Researcher: The target is a DUF559 domain-containing protein from Devosiaceae: MRHEPTEAERKLWLILRNRRFANYKFRRQVPIGPYIADFVCYSAKLIVEADGSQHALDDIDKTRDAELIRRGFRLLRLWNNDILARSENVADAIWAALQGEAS

The starting binder is a nanobody, numbered sequentially along its chain rather than by an antibody scheme: DVQLVESGGGLVQPGGSLRLSCAASGDIFRITYMGWYRQAPGKQRELVATIKDDGSTNYADSVKGRFTISRDNAKNTVYLQMNSLRPEDTAVYYCNAIIEERGYGLMAYWGQGTLVTVSS

Predicted structure:
Amino acid sequence: MRHEPTEAERKLWLILRNRRFANYKFRRQVPIGPYIADFVCYSAKLIVEADGSQHALDDIDKTRDAELIRRGFRLLRLWNNDILARSENVADAIWAALQGEAS
Amino acid sequence: DVQLVESGGGLVQPGGSLRLSCAASGDIFRITYMGWYRQAPGKQRELVATIKDDGSTNYADSVKGRFTISRDNAKNTVYLQMNSLRPEDTAVYYCNAIIEERGYGLMAYWGQGTLVTVSS
């Protein structure tokens, strides 16, 4: 869907490449059905996406999210402000999602 | 529109106890996961305890037997009872919640942190 990453998406990619996550392979801009997911870890079935707007919850395409979830993915959204200003919080949330769902 | 508010931090002597609270407010469908993390000066942030919506819990080895996490689903609140406190428990404690949003999957929220100081 997006071919040019935002600042938050670039920062999130740097977080995901940190050695803390070395056992988890994340891929960028991954086609899943008719949609493109920002970041995907297939082994954990986890999609991680930056959310750039306080209004995004009202405008998010429910059909897209429901289809990704139907295909077996968990979708973790992270606020851009958290990604940019509180990167340790973001890393911990991703880690928790990976640990809780890694079986 | 969702906010997490921590309370209960402070100064306590070694061997003492504190109870931290973290209340989630706003337009909430379902909280699937809540937890506590901590960060001491100069150290990496670490997981302390987590609790899922089914009541299952997990604890860091360093706090097992001393700390107890619990949740009150009617109040959307998680508690961390900290007993037998040690100077190495000194840190800023952060509440985290992962909340299912209607039709949008999961969203992570964090509180601003509450300082716990264990000092004689």

Modeller: All the structures and binding effects here come from computation, not measurement.

Researcher: Do Y to W at position 104 and Y to M at position 109, both in the binder's CDR3 loop, make it less effective at binding?

Modeller: Yes, it is predicted to be less effective. One tyrosine becomes a larger ring system and the other a flexible chain. Neither the variant nor the starting design has a reliable placement on the target, so contacts cannot explain the loss. The starting design remains the parent sequence, on which variants are built.

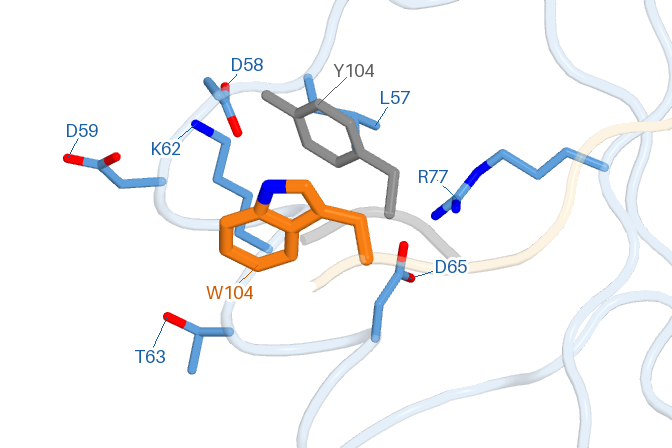
Binder Y to W at position 104, with the old side chain gray, the new one orange, and target residues including K62, D65 and R77 blue. The close-ups each come from a single predicted structure, whose polar contacts are dashed; the text goes by what most predictions agree on, which may be fewer bonds.

Researcher: Does K to N at position 52, in CDR2, with Y to D at position 104 represent an improvement?

Modeller: No, the prediction is a regression. The pair removes a positive charge and replaces an aromatic ring with a negative group. With no dependable pose, I cannot say which change matters.

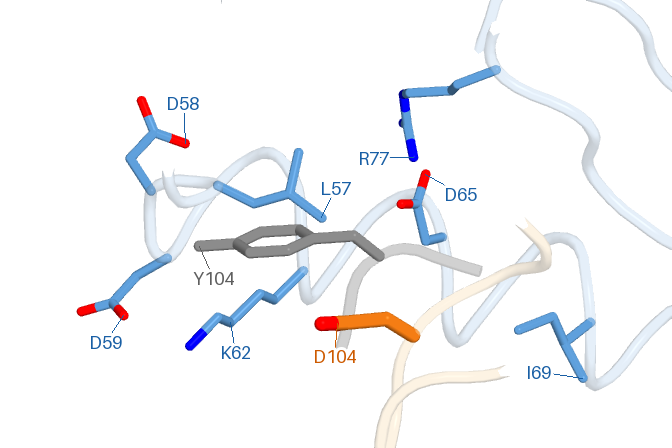
Binder Y to D at position 104, with target residues including D58, K62 and D65.

Researcher: With L to A at position 106, in CDR3, is the binder stronger or weaker than the parent sequence?

Modeller: Neither; it is expected to bind equivalently. Trimming leucine to a methyl group has no evident cost, but the docking is still uncertain, so this says little about its role in a settled interface. The leucine stays.

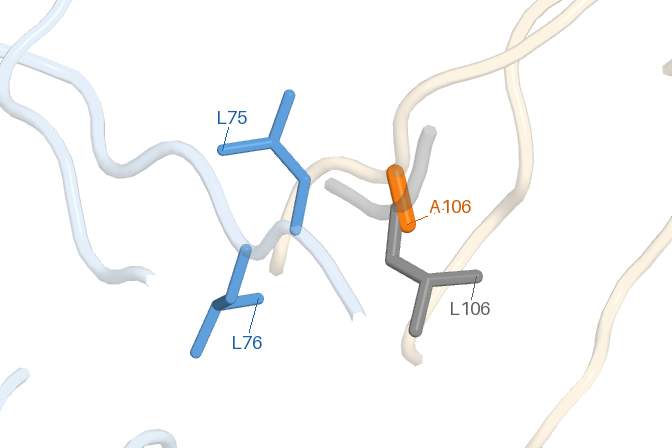
Binder L to A at position 106, with target L75 and L76.

Researcher: Judge G to M at position 103, also in CDR3: does binding drop?

Modeller: Yes, predicted binding drops. Glycine allows backbone shapes that other residues disfavor, so methionine might restrict the loop. That is an inference from chemistry, with no trustworthy contacts to support it.

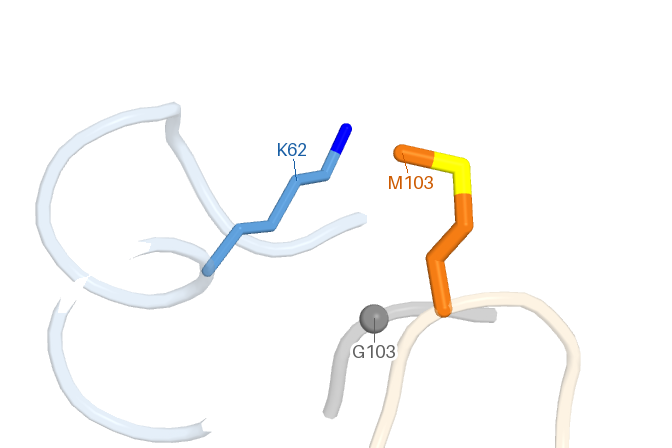
Binder G to M at position 103, with target K62.

Researcher: Does G to E at position 103, together with K to N at position 52, render the binder less effective?

Modeller: Yes, less effective in the prediction, and the placement remains unresolved. A second setback on replacing binder G103 fits a need for flexibility there, although the lysine substitution could equally be responsible.

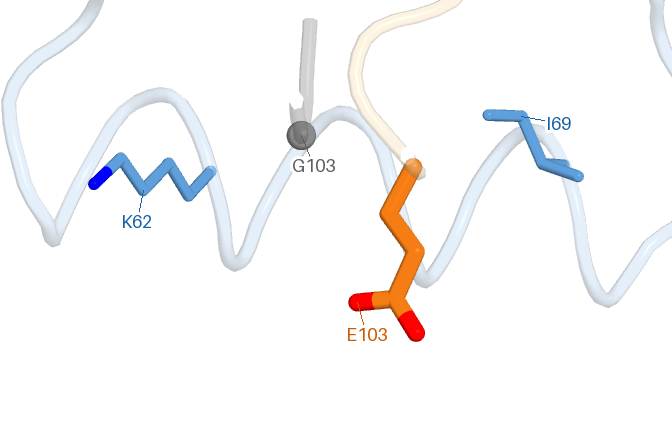
Binder G to E at position 103, with target K62 and I69.

Researcher: Is K to N at position 52 an improvement on its own?

Modeller: No, it is a computed regression. Lysine's reach or charge may be useful, though no firm pose shows how. This substitution could therefore have contributed to both paired losses, and neither can be pinned on its partner.

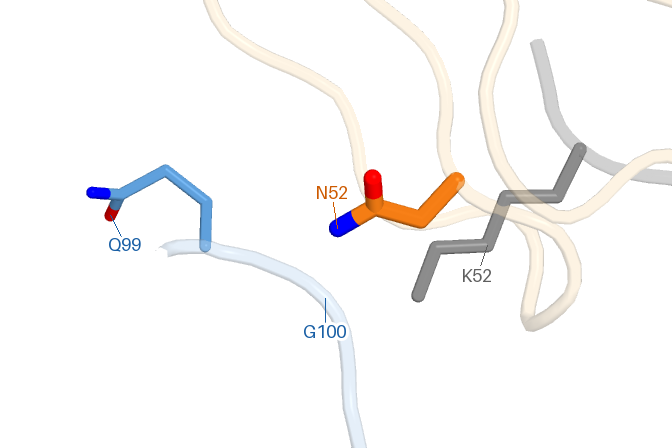
Binder K to N at position 52, with target Q99 and G100.

Researcher: Which better describes L to Q at position 106 with Y to M at position 109: stronger or weaker?

Modeller: A weaker binder, as modelled. Glutamine makes a hydrophobic position polar, and methionine removes a ring. Both variants carrying binder M109 fare worse, which casts suspicion on it, but it is not isolated and there are no reliable contacts to consult.

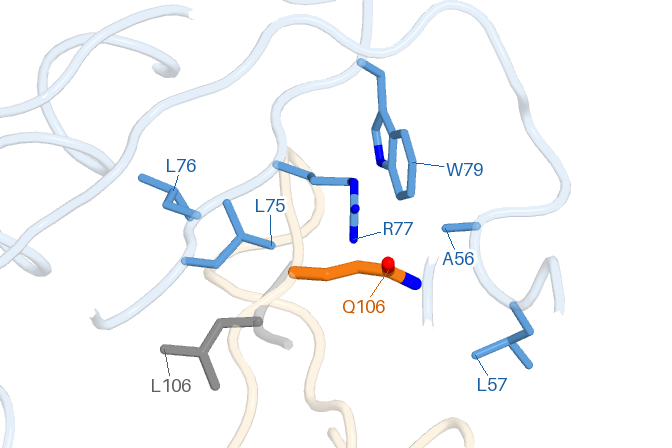
Binder L to Q at position 106, with target residues including L75, L76 and R77.

Researcher: Take E to L at position 101 and Y to L at position 104, both in CDR3. Does binding drop?

Modeller: No, it is predicted to hold steady. The loop loses a charge and becomes more hydrophobic, yet still finds no definite seat on the target. Neither leucine is kept.

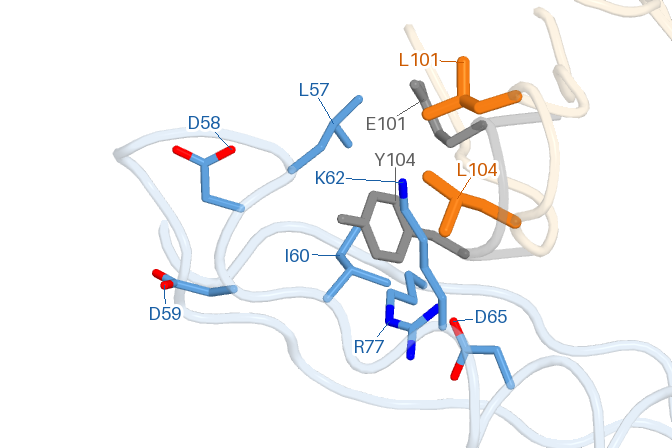
Binder E to L at position 101 and Y to L at position 104, with target residues including L57, I60 and K62.

Researcher: Do Y to R at position 33, in CDR1, and L to M at position 106 make the binder less effective?

Modeller: No; it is computed to be equally effective. The first substitution exchanges a ring for a positive charge, while the second preserves hydrophobic character. The pose is too uncertain to interpret, and the parent sequence is still the starting design.

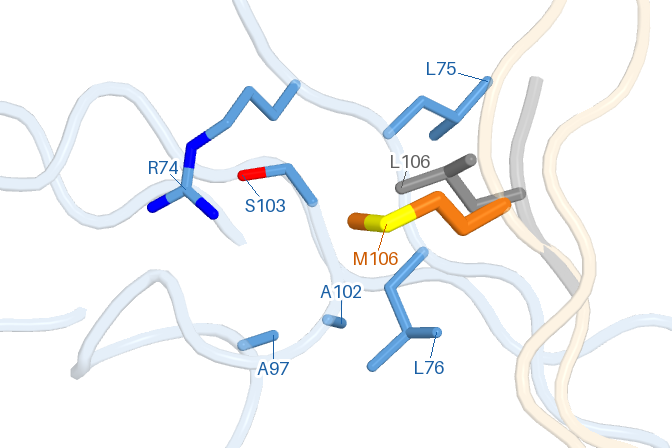
Binder L to M at position 106, with target residues including R74, L75 and L76.

Researcher: Does G to L at position 105, in CDR3, improve binding?

Modeller: Yes, it is a predicted improvement, and this variant becomes the parent sequence. The binder now has a credible pose, with L105 resting against L75 and R77 on a target strand. Glycine has no side chain to offer there, whereas leucine can meet both the target's leucine and the carbon stem of its arginine. That packing plausibly anchors the loop.

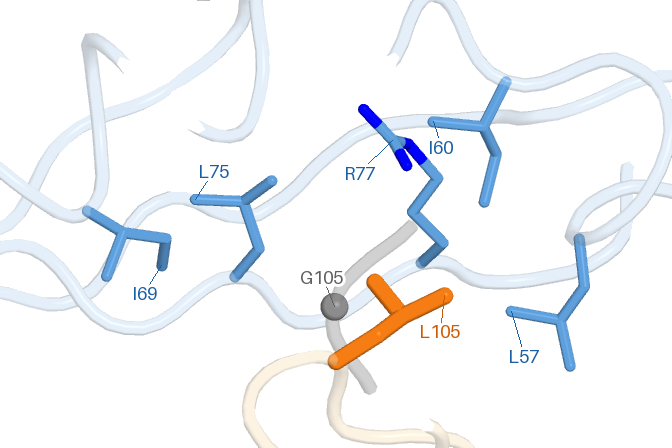
Binder G to L at position 105, with target residues including I69, L75 and R77.

Researcher: Add Y to V at position 33 and M to R at position 107, in CDR3. Stronger or weaker?

Modeller: A much stronger binder by prediction, and both substitutions are carried forward. Binder M107 lies against target R77 and W79. R107 keeps that packing and adds a salt bridge to target D51 and a hydrogen bond to the backbone of target R77. Arginine seems to suit the site because its long stem packs while its charged tip bonds.

Meanwhile, binder Y33 rests on target A96, whereas the smaller V33 only grazes target A96 and G100. The pose also shifts, so the gain cannot be assigned to either substitution from this variant alone.

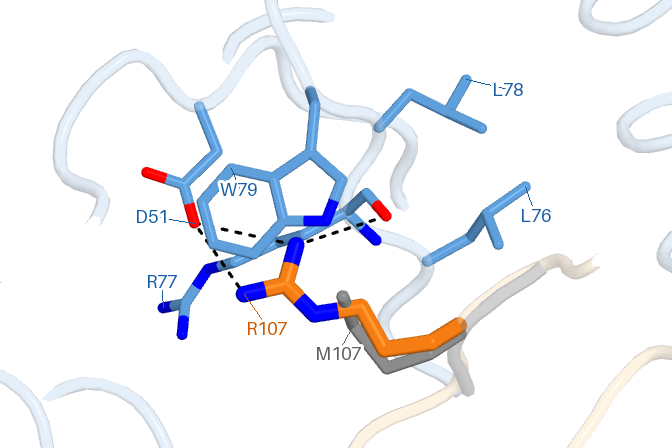
Binder M to R at position 107, with target residues including D51, R77 and W79.

Researcher: Judge I to V at position 98, in CDR3: does binding drop?

Modeller: Yes, predicted binding drops sharply. Binder I98 covers A93 and A96 on a target helix, while valine, one carbon smaller, reaches only A93. Binder R107 also loses its hydrogen bond to the target backbone, and like charges come close: binder R45 to target R86, and binder R107 to target R77. Alanines protrude very little, so isoleucine's extra reach may be needed to seat the wider interface.

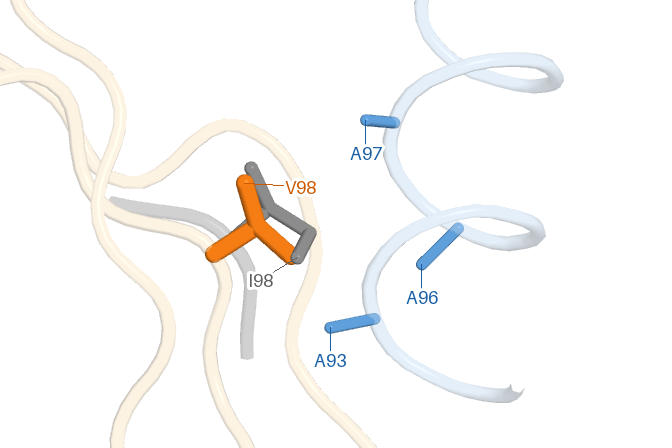
Binder I to V at position 98, with target A93, A96 and A97.

Researcher: Does R to I at position 107 render the binder less effective?

Modeller: Yes, far less effective, as computed. Isoleucine contacts target L57 and W79 but cannot form the salt bridge to target D51 or the side-chain hydrogen bond to the backbone of target R77. Binder Y104 also loses its hydrogen bond to target D65. New packing between binder L106 and target R74 apparently does not compensate.

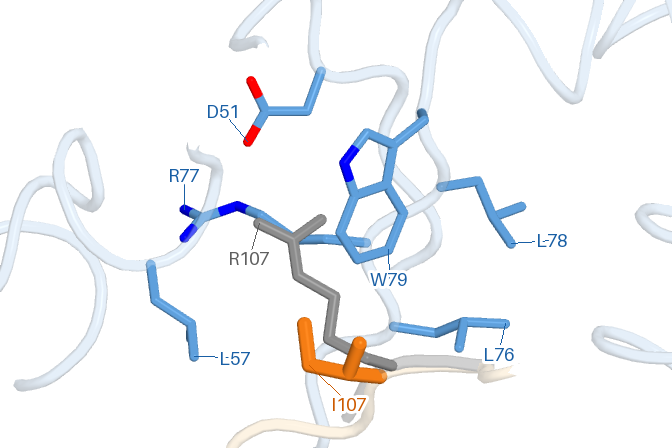
Binder R to I at position 107, with target residues including D51, L57 and W79.

Researcher: Is L to F at position 105 an improvement?

Modeller: No; modelled binding is neither better nor worse, so leucine stays. Phenylalanine sits against the same target residues, L75 and R77, suggesting that either hydrophobic shape serves. Binder Y104 loses its hydrogen bond and packing with target D65 at no net cost, which hints that those contacts are dispensable.

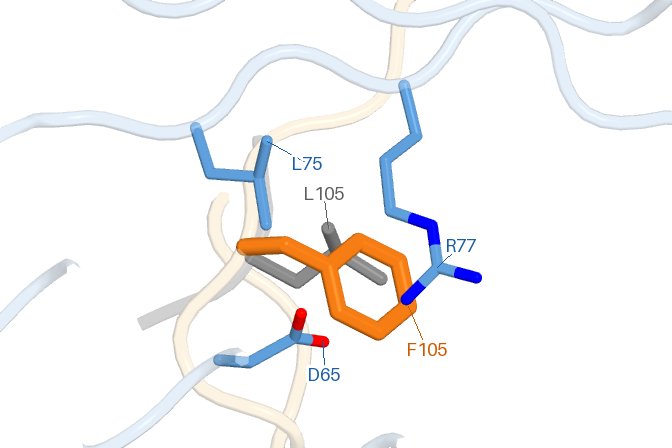
Binder L to F at position 105, with target D65, L75 and R77.

Researcher: Which describes I to T at position 98 with R to K at position 102, both in CDR3: stronger or weaker?

Modeller: Much weaker in the prediction, and the binder no longer has a dependable placement. In the parent sequence, I98 covers the target alanines and binder R102 lies near the like charge of target K62. Lysine retains that charge, while threonine is smaller and more polar than isoleucine. The valine result makes position 98 my main suspect, though this pair does not separate the effects.

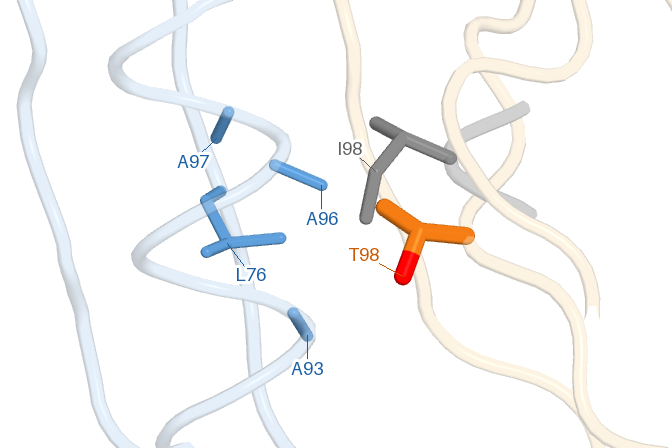
Binder I to T at position 98, with target L76, A93, A96 and A97.

Researcher: Consider R to M at position 107, restoring the original residue. Does binding drop?

Modeller: Yes, it is expected to drop steeply. Methionine still touches target R77, but the bond to that residue's backbone, the salt bridge to target D51 and the packing against target W79 all disappear. Because binder V33 remains, this isolates the value of arginine. Both hydrophobic replacements fare badly, which points to its charged, hydrogen-bonding tip.

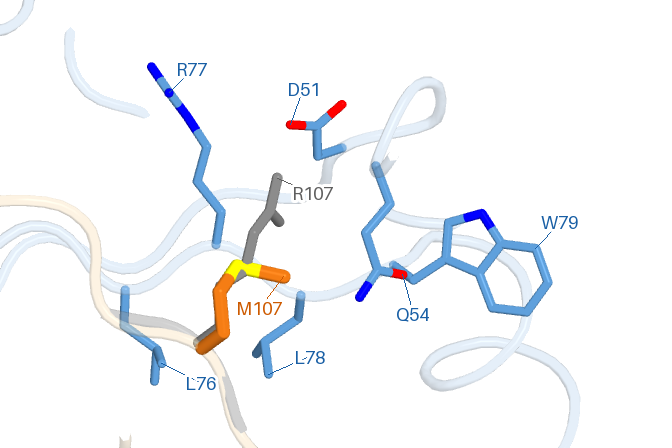
Binder R to M at position 107, with target residues including D51, R77 and W79.

Researcher: Do N to K at position 58, in CDR2, and Y to G at position 104 make the binder less effective?

Modeller: No, it is predicted to be far more effective, and both are kept. Binder N58 has no consistent partner, whereas the longer K58 hydrogen-bonds to target Q99. Binder Y104 bonds to target D65 and lies against D65 and I69, while G104 merely brushes I69.

The framework also engages further. Binder Y37 meets target W95, and binder R45 gains a salt bridge to target E88 and packing against target D92, although binder K52 stops packing against target Q99. Removing the ring may let the nanobody settle differently, or the new lysine may draw it in; the two arrive together, so neither gets sole credit.

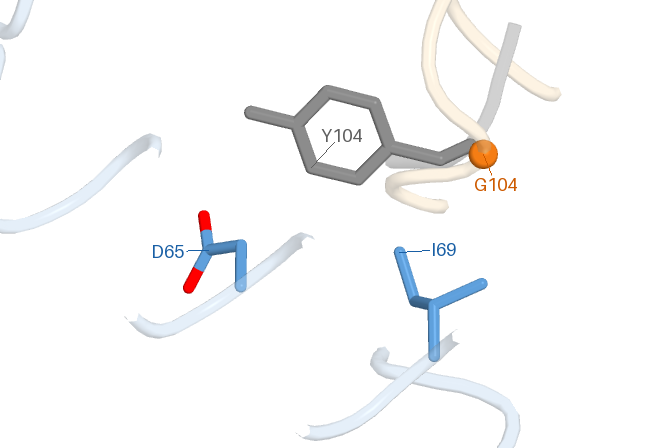
Binder Y to G at position 104, with target D65 and I69.

Researcher: Which design is best overall?

Modeller: That last variant, which has a confidently modelled interface and far better predicted binding than the start. It carries Y to V at position 33, N to K at position 58, Y to G at position 104, G to L at position 105 and M to R at position 107.

Its sequence is: DVQLVESGGGLVQPGGSLRLSCAASGDIFRITVMGWYRQAPGKQRELVATIKDDGSTKYADSVKGRFTISRDNAKNTVYLQMNSLRPEDTAVYYCNAIIEERGGLLRAYWGQGTLVTVSS

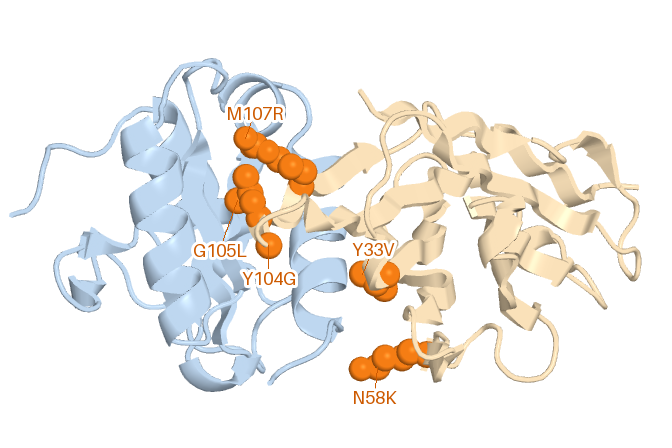
The final complex, with the target pale blue, the binder pale orange and the side chains that differ from the start as orange spheres.

Researcher: What does this target want from a binder?

Modeller: Along the target's strands, the predictions favor arginine at binder position 107, reaching target D51 and the R77 backbone, and a hydrophobic leucine or phenylalanine at 105 against target L75 and R77. Between them, binder L106 pairs backbone to backbone with those same two residues.

On the helical surface, they favor isoleucine at binder position 98, over target A93, A96 and A97. The framework adds contacts that no substitution tests: binder Y37, L47 and W110 supply packing, the first two at target W95, and binder R45 forms salt bridges with target E88 and D92. Binder lysines 52 and 58 both hydrogen-bond to target Q99.

The predictions disfavor shortening binder I98 or trading R107 for a hydrophobic residue. More tentatively, because the poses are uncertain, they argue against asparagine at 52 and methionine at 103. Position 104 needs no ring, at least alongside K58, so a side chain that makes contacts is not always one worth keeping.